The target is a helix-turn-helix protein from Providencia.

Target sequence: MMKNREINIRFGMYVQYMRKHKGISGAEFARRLNVSQQQVSRYEKGVTTVNLLMMEKIINALELRWDEFIHQIIYAESPSWLRVRSRTVERKIPMNNQH

Starting binder: LLRRVGRIAEKFIDALKDFEPPKEPVILEFLKSILEQFEEFKEEFEEEAEEAEEEGEEEEEEEYERVISLIEKAIDILEEKIEALQ

In silico complex, binder last:
Amino acid sequence: MMKNREINIRFGMYVQYMRKHKGISGAEFARRLNVSQQQVSRYEKGVTTVNLLMMEKIINALELRWDEFIHQIIYAESPSWLRVRSRTVERKIPMNNQH
Amino acid sequence: LLRRVGRIAEKFIDALKDFEPPKEPVILEFLKSILEQFEEFKEEFEEEAEEAEEEGEEEEEEEYERVISLIEKAIDILEEKIEALQ
């Protein structure tokens, strides 16, 4: 049962959005987390299952607030960070995010 | 580890206590995943607290029990929000 795949993707998209918004490169982010750049890519693509300790490390590395992070992940309405990410996800959609 | 989990539990309590999550399957699955992770930490820390009690380590046992209490509060809030979404 693939019950966490969508949430892992949503988590990864928000993480990547905030990293880029703060001007942090993937290499710098990997260094802050003490992981490889490939592991950063896995977090951001939603391959990795969401983990409380990993979440803490990411929030600290990006200097985010916990309440903001949690509320953005669980926001149902088309949040701005989902809209920005759609540009390359599905080229067949009329304007990539279809909205 | 113990203090990190305690702080994480406090953050979830604060973020969720006055917040109504939307009714979406992905949000329900997120909250259930977090709940399961807190339950696993609670079980682990309960075992550590029992070992500390058996060894007479009262300060250590009390530290585990304090964090277990925070985790239980986080679990209660998560269960409340999950129930509201079902």
């Amino acid at each position: 049962m693939m019950k966490n795949r969508e949430i892992n993707i949503r988590f990864g998209m928000y993480v990547q959005y905030m990293r880029k918004h703060k001007g942090i490169s993937g290499a710098e982010f990997a260094r802050r987390l003490n992981v490889s750049q490939q592991q950063v890519s896995r977090y951001e693509k939603g391959v990795t299952t969401v983990n409380l300790l990993m979440m803490e490390k990411i929030i600290n590395a990006l200097e985010l607030r916990w309440d903001e992070f949690i509320h953005q992940i669980i926001y149902a309405e088309s949040p701005s960070w989902l809209r920005v990410r759609s540009r390359t996800v599905e080229r067949k959609i009329p304007m990539n995010n279809q909205h | 580890l113990l203090r990190r989990v305690g702080r994480i539990a406090e953050k979830f309590i604060d973020a969720l206590k006055d917040f109504e999550p939307p009714k979406e399957p992905v949000i329900l699955e997120f909250l259930k995943s977090i709940l399961e992770q807190f339950e696993e930490f609670k079980e682990e820390f309960e075992e550590e607290a029992e070992e500390a009690e058996e060894e007479g380590e009262e300060e250590e046992e009390e530290e585990y029990e304090r964090v277990i209490s925070l985790i239980e509060k986080a679990i209660d809030i998560l269960e409340e929000k999950i129930e509201a979404l079902q």

Every structure and change in binding described here is a model's prediction, not a measurement.

Incorporating isoleucine in place of Lys11 and asparagine in place of Gln37 is predicted to reduce affinity. Position 11, in the binder's first helix, still rests on target Trp66. In the second helix, the shorter Asn37 keeps a hydrogen bond to the backbone of target Leu52 but loses the one to Val50. Either change could be responsible.

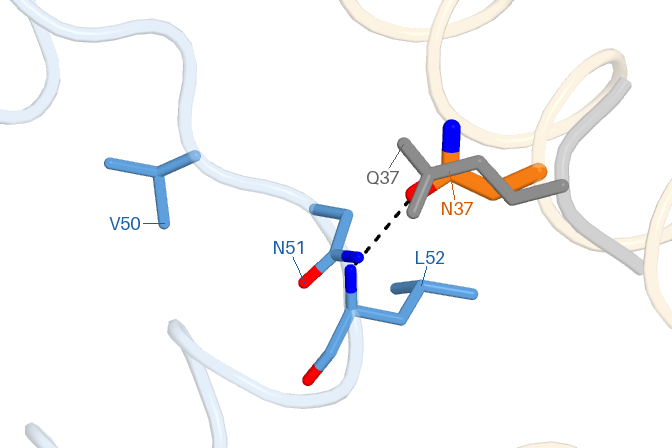
Asparagine in place of Gln37 beside target Val50, Asn51 and Leu52, with the old side chain gray, the new one orange and target residues blue. Each close-up shows one of several predicted models, with close polar atoms joined by dashes; the description keeps to bonds found in a majority of the models.

Predicted affinity with threonine in place of Ile8 stands below that of the parent sequence. Ile8, in the first helix, lies against target Leu52, Glu56 and Trp66. Threonine no longer reaches Glu56, and its hydroxyl probably suits the two hydrophobic neighbors poorly.

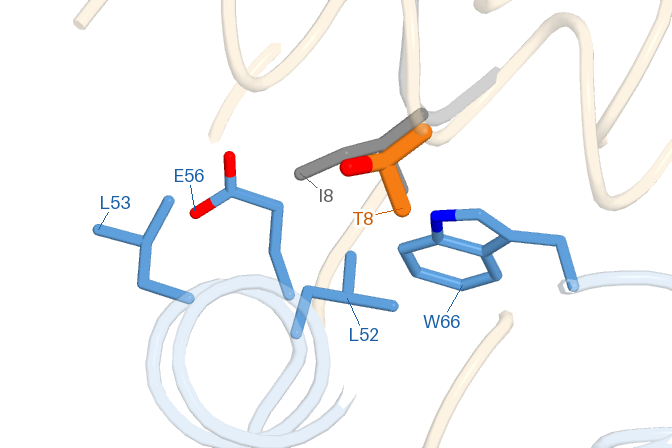
Threonine in place of Ile8, with target Leu52, Glu56 and Trp66.

The variant with aspartate in place of Glu24 and valine in place of Ile27, modelled with the target, seems no different as a binder. Asp24, in the loop between the first two helices, keeps the salt bridge to target Arg10 but leaves Ala76. Val27 still meets target Ile74, so the main interactions survive the shortening.

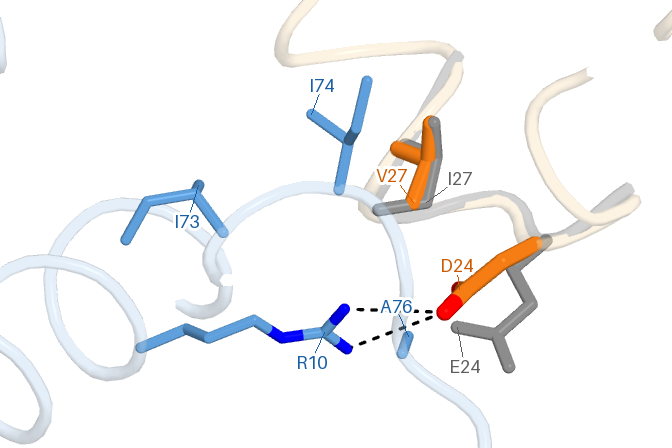
Aspartate in place of Glu24 and valine in place of Ile27, with target Arg10, Ile74 and Ala76.

With glycine in place of Ala15 and alanine in place of Lys17, predicted binding moves upward. Ala15, late in the first helix, sat against target Asp67 and Ile70, with a backbone hydrogen bond to His71. Gly15 only grazes target Ile70 and Tyr75, and Ala17 brushes Tyr75 where the loop lysine had no lasting contact. Elsewhere, binder Arg4 gains a hydrogen bond to the backbone of target Leu53. The smaller residues may let the binder settle differently, though neither can be credited alone. This variant becomes the parent sequence.

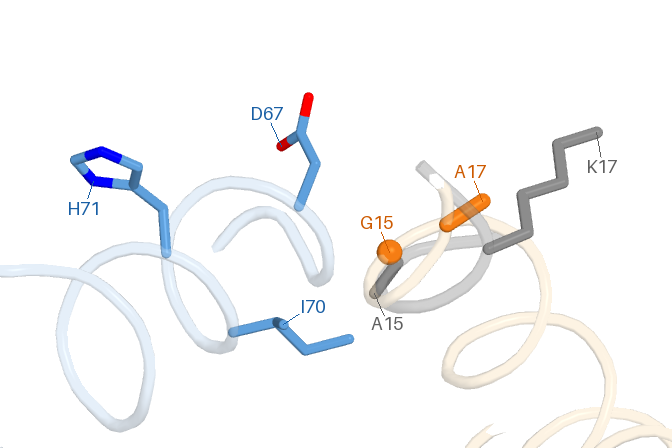
Glycine in place of Ala15 and alanine in place of Lys17, with target Asp67, Ile70 and His71.

Computed binding with alanine in place of Glu29 is on par with that of the parent sequence. This second-helix position goes from skimming target Ile7 to resting on it, apparently too small a gain to matter.

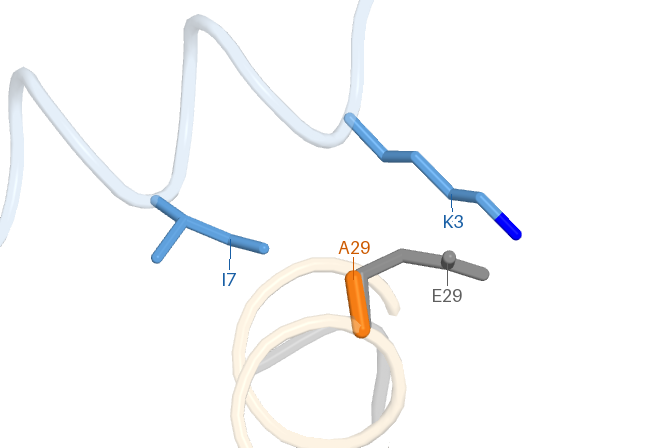
Alanine in place of Glu29, with target Lys3 and Ile7.

Introducing phenylalanine in place of Gly15 and valine in place of Ile27 is expected to lower affinity. The ring reaches target Asp67, Ile70 and Ile74, but the binder's loop loses contacts with Ile74 and Tyr75, and position 27 loses target Arg10. Since Val27 was tolerated in an earlier pairing, bulk at position 15 is the likelier cause.

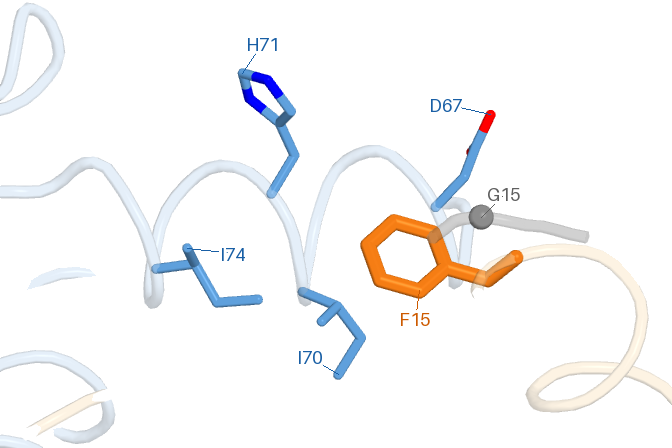
Phenylalanine in place of Gly15, with target Asp67, Ile70 and Ile74.

Modelled affinity with serine in place of Pro22 and glycine in place of Ile34 falls far below that of the parent sequence. The loop proline lay against target Tyr75 and Glu77, whereas serine makes a backbone hydrogen bond to Ile74. Ile34 had only slight contact with target Leu52 and Met55, but glycine in mid-helix may destabilize the binder itself. The two effects cannot be separated here.

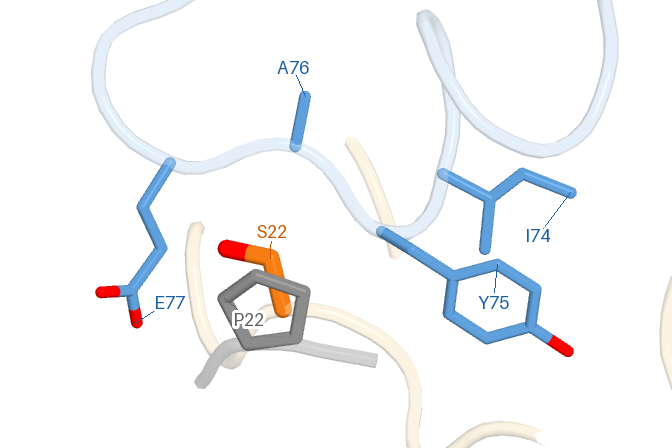
Serine in place of Pro22, with target Ile74, Tyr75 and Glu77.

The variant with alanine in place of Leu31 appears in the model to be a weaker binder. Leu31 extends from the second helix to target Ile74. Alanine falls short, and binder Pro21 also loses Ile74, which suggests that this hydrophobic side chain needs to stay covered.

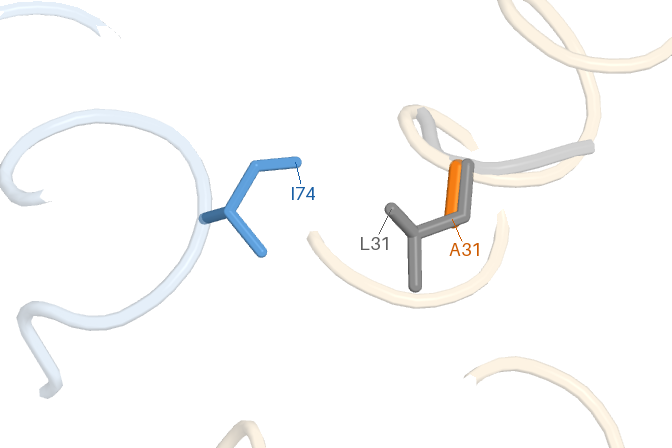
Alanine in place of Leu31, with target Ile74.

For leucine in place of Ile27, the predicted direction of binding is downward. Leucine keeps target Ile74 but loses Arg10, while binder Pro21 loses Ile74 and Phe30 shifts from target Phe11 to Ile74. The two side chains are equal in size, so shape may matter: isoleucine, like valine, branches next to the backbone.

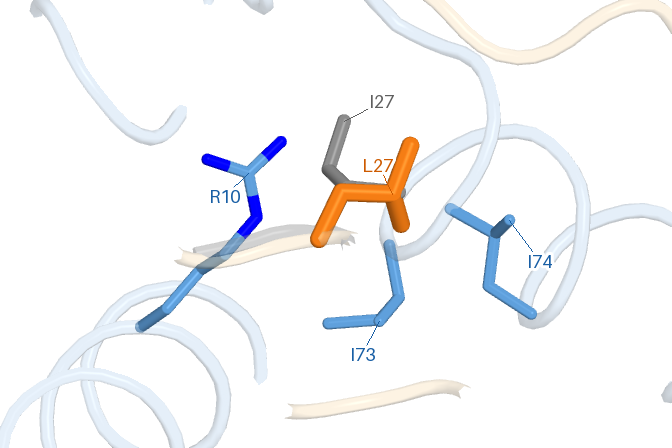
Leucine in place of Ile27, with target Arg10, Ile73 and Ile74.

Predicted binding with methionine in place of Lys11 and isoleucine in place of Leu16 is much worse than that of the parent sequence. Met11 still lies on target Trp66. Ile16, at the end of the first helix, keeps leucine's contact and backbone hydrogen bond with target Tyr75 but loses Ile74. That loss may contribute, although the lysine has now been replaced in two weaker variants and could matter too.

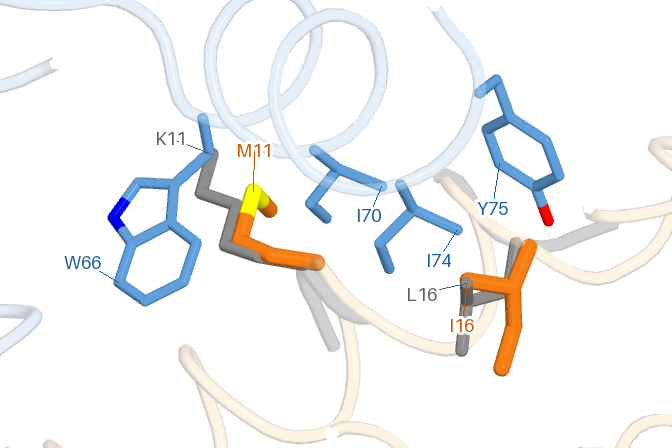
Methionine in place of Lys11 and isoleucine in place of Leu16, with target Trp66, Ile74 and Tyr75.

Incorporating glutamate in place of Phe38 is predicted to cut affinity sharply. The second-helix ring sat against target Leu52, which glutamate hardly reaches. Replacing a large nonpolar surface with a charge probably costs packing both at the interface and within the binder.

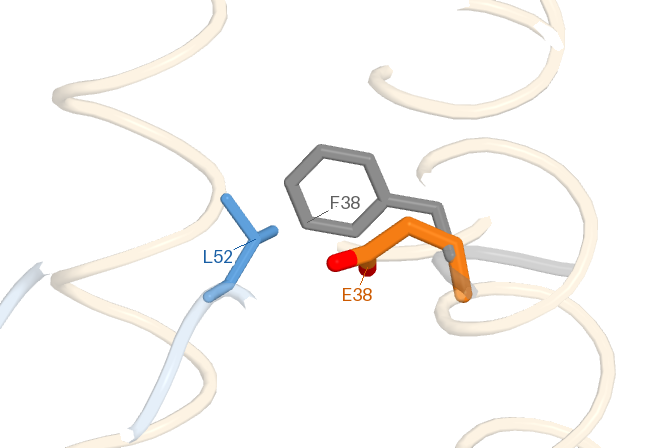
Glutamate in place of Phe38, with target Leu52.

Expected affinity with proline in place of Phe41 is below that of the parent sequence. Phe41 covers target Leu52 and Leu53, and proline holds neither. Lacking a backbone amide hydrogen, proline may also distort the second helix.

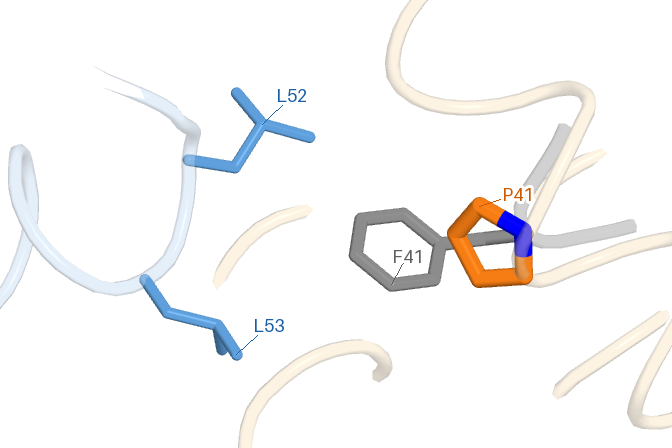
Proline in place of Phe41, with target Leu52 and Leu53.

The variant with methionine in place of Phe41 is modelled as binding about as well as the parent sequence. Methionine gives up target Leu53 but keeps Leu52, so a long, hydrophobic, helix-friendly side chain seems sufficient. Phenylalanine stays in the parent sequence.

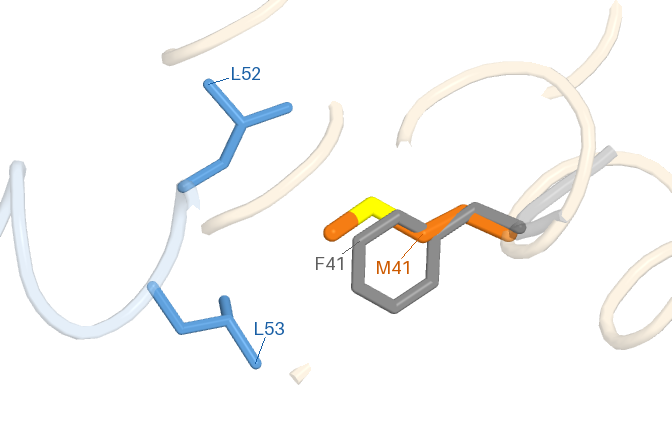
Methionine in place of Phe41, with target Leu52 and Leu53.

With lysine in place of Pro22, predicted binding moves neither up nor down. Lysine preserves the contacts with target Tyr75 and Glu77 and adds a backbone hydrogen bond to Ile74. Proline itself thus looks dispensable, which casts more suspicion on Gly34 in the earlier pair, though serine was never tried alone.

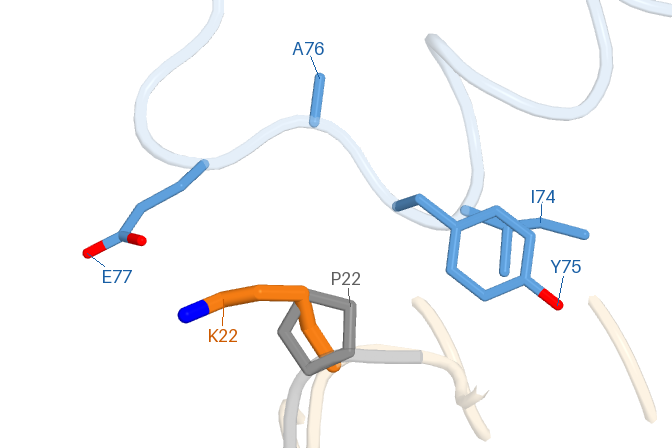
Lysine in place of Pro22, with target Ile74, Tyr75 and Glu77.

Modelled binding with glutamate in place of Gln37 matches that of the parent sequence. Glutamate stays against target Asn51 and Leu52 and accepts a hydrogen bond from the Leu52 backbone, but loses the bond to Val50. Asparagine lost the same bond, so that loss alone is unlikely to explain the weaker Ile11 and Asn37 variant.

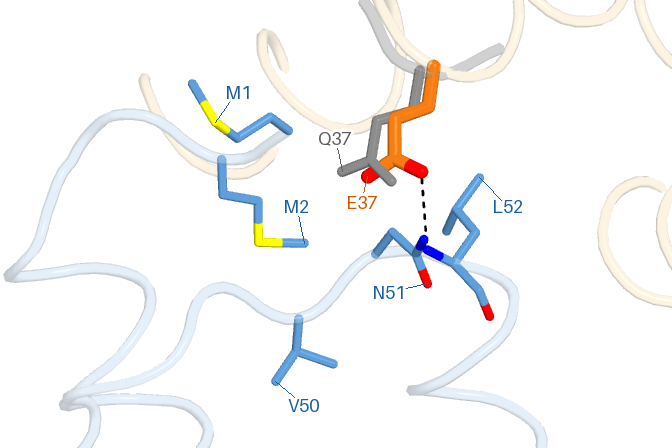
Glutamate in place of Gln37, with target Val50, Asn51 and Leu52.

Introducing glutamate in place of Arg4 is expected to weaken binding. From the first helix, arginine forms a salt bridge with target Glu56, lies against Leu53 and hydrogen-bonds to its backbone. Glutamate loses all of this and puts a negative charge near Glu56, which probably adds repulsion.

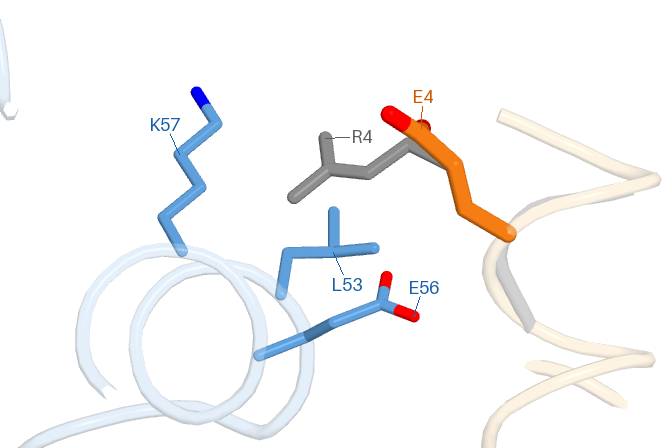
Glutamate in place of Arg4, with target Leu53, Glu56 and Lys57.

Predicted affinity with glycine in place of Phe19 stands above that of the parent sequence. This loop position loses its ring contact with target Tyr75 but keeps its backbone hydrogen bond to that residue. Binder Asp18 now rests on Tyr75, and Phe30 gains target Ile74. Glycine's freedom may let the loop fit more comfortably around the tyrosine. This variant becomes the parent sequence.

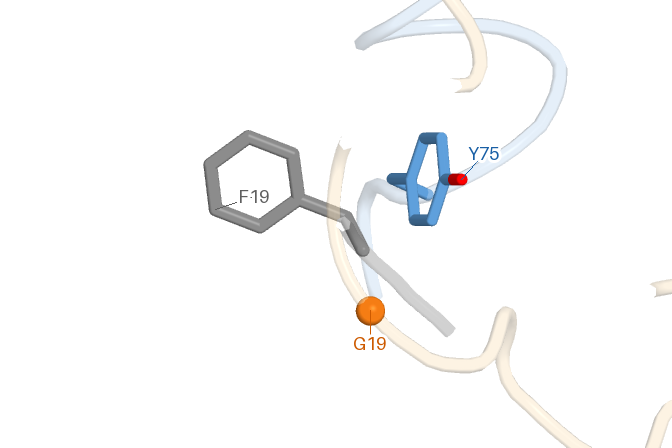
Glycine in place of Phe19, with target Tyr75.

The variant with alanine in place of Val26 looks like a weaker binder in the model. Early in the second helix, valine nestles among target Glu6, Ile7 and Arg10. Alanine loses Ile7 and only skims the other two, suggesting that it is too small for the space.

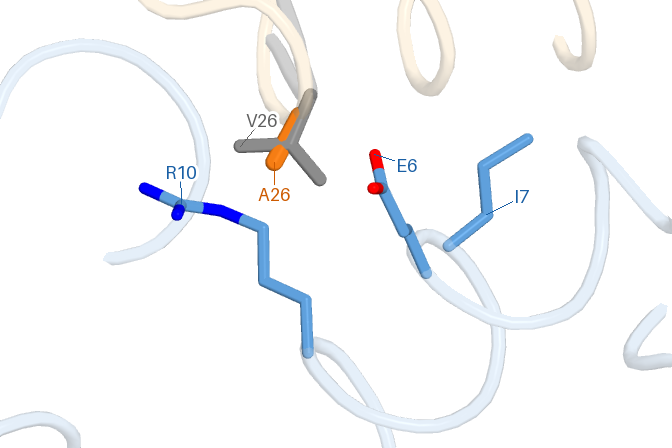
Alanine in place of Val26, with target Glu6, Ile7 and Arg10.

The best design carries glycine in place of Ala15, alanine in place of Lys17 and glycine in place of Phe19. It is predicted to bind far better than the starting binder, and its modelled interface is a confident one.

Final binder: LLRRVGRIAEKFIDGLADGEPPKEPVILEFLKSILEQFEEFKEEFEEEAEEAEEEGEEEEEEEYERVISLIEKAIDILEEKIEALQ

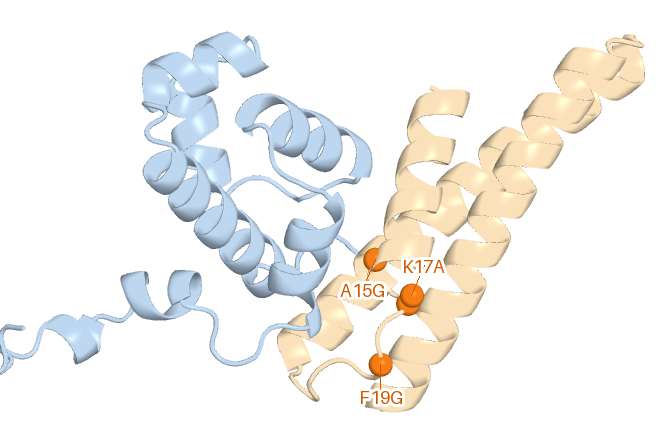
The whole final complex, with the target pale blue, the binder pale orange and the side chains that differ from the start as orange spheres.

The predictions favor hydrophobic cover for two patches of this target. Around target Leu52, Leu53 and Trp66, the binder supplies Ile8, Phe12, Phe38 and either phenylalanine or methionine at 41. Around target Ile7 and Ile74, it supplies Val26, Ile27, Phe30 and Leu31, although Phe12 and Phe30 were never varied. Polar contacts border these patches: binder Arg4 and Arg7 pair with target Glu56, and glutamine or glutamate at 37 bonds to the Leu52 backbone. Near target Tyr75, the predictions prefer small residues, namely glycine at 19 and the pairing of Gly15 with Ala17, with the binder's backbone providing the hydrogen bonds.

They disfavor negative charge at binder positions 4 and 38, smaller side chains at 8, 26 and 31, leucine at 27 and proline at 41. Bulk at 15, glycine at 34 and replacements for Lys11 or Leu16 also call for caution, though each appeared only alongside another change.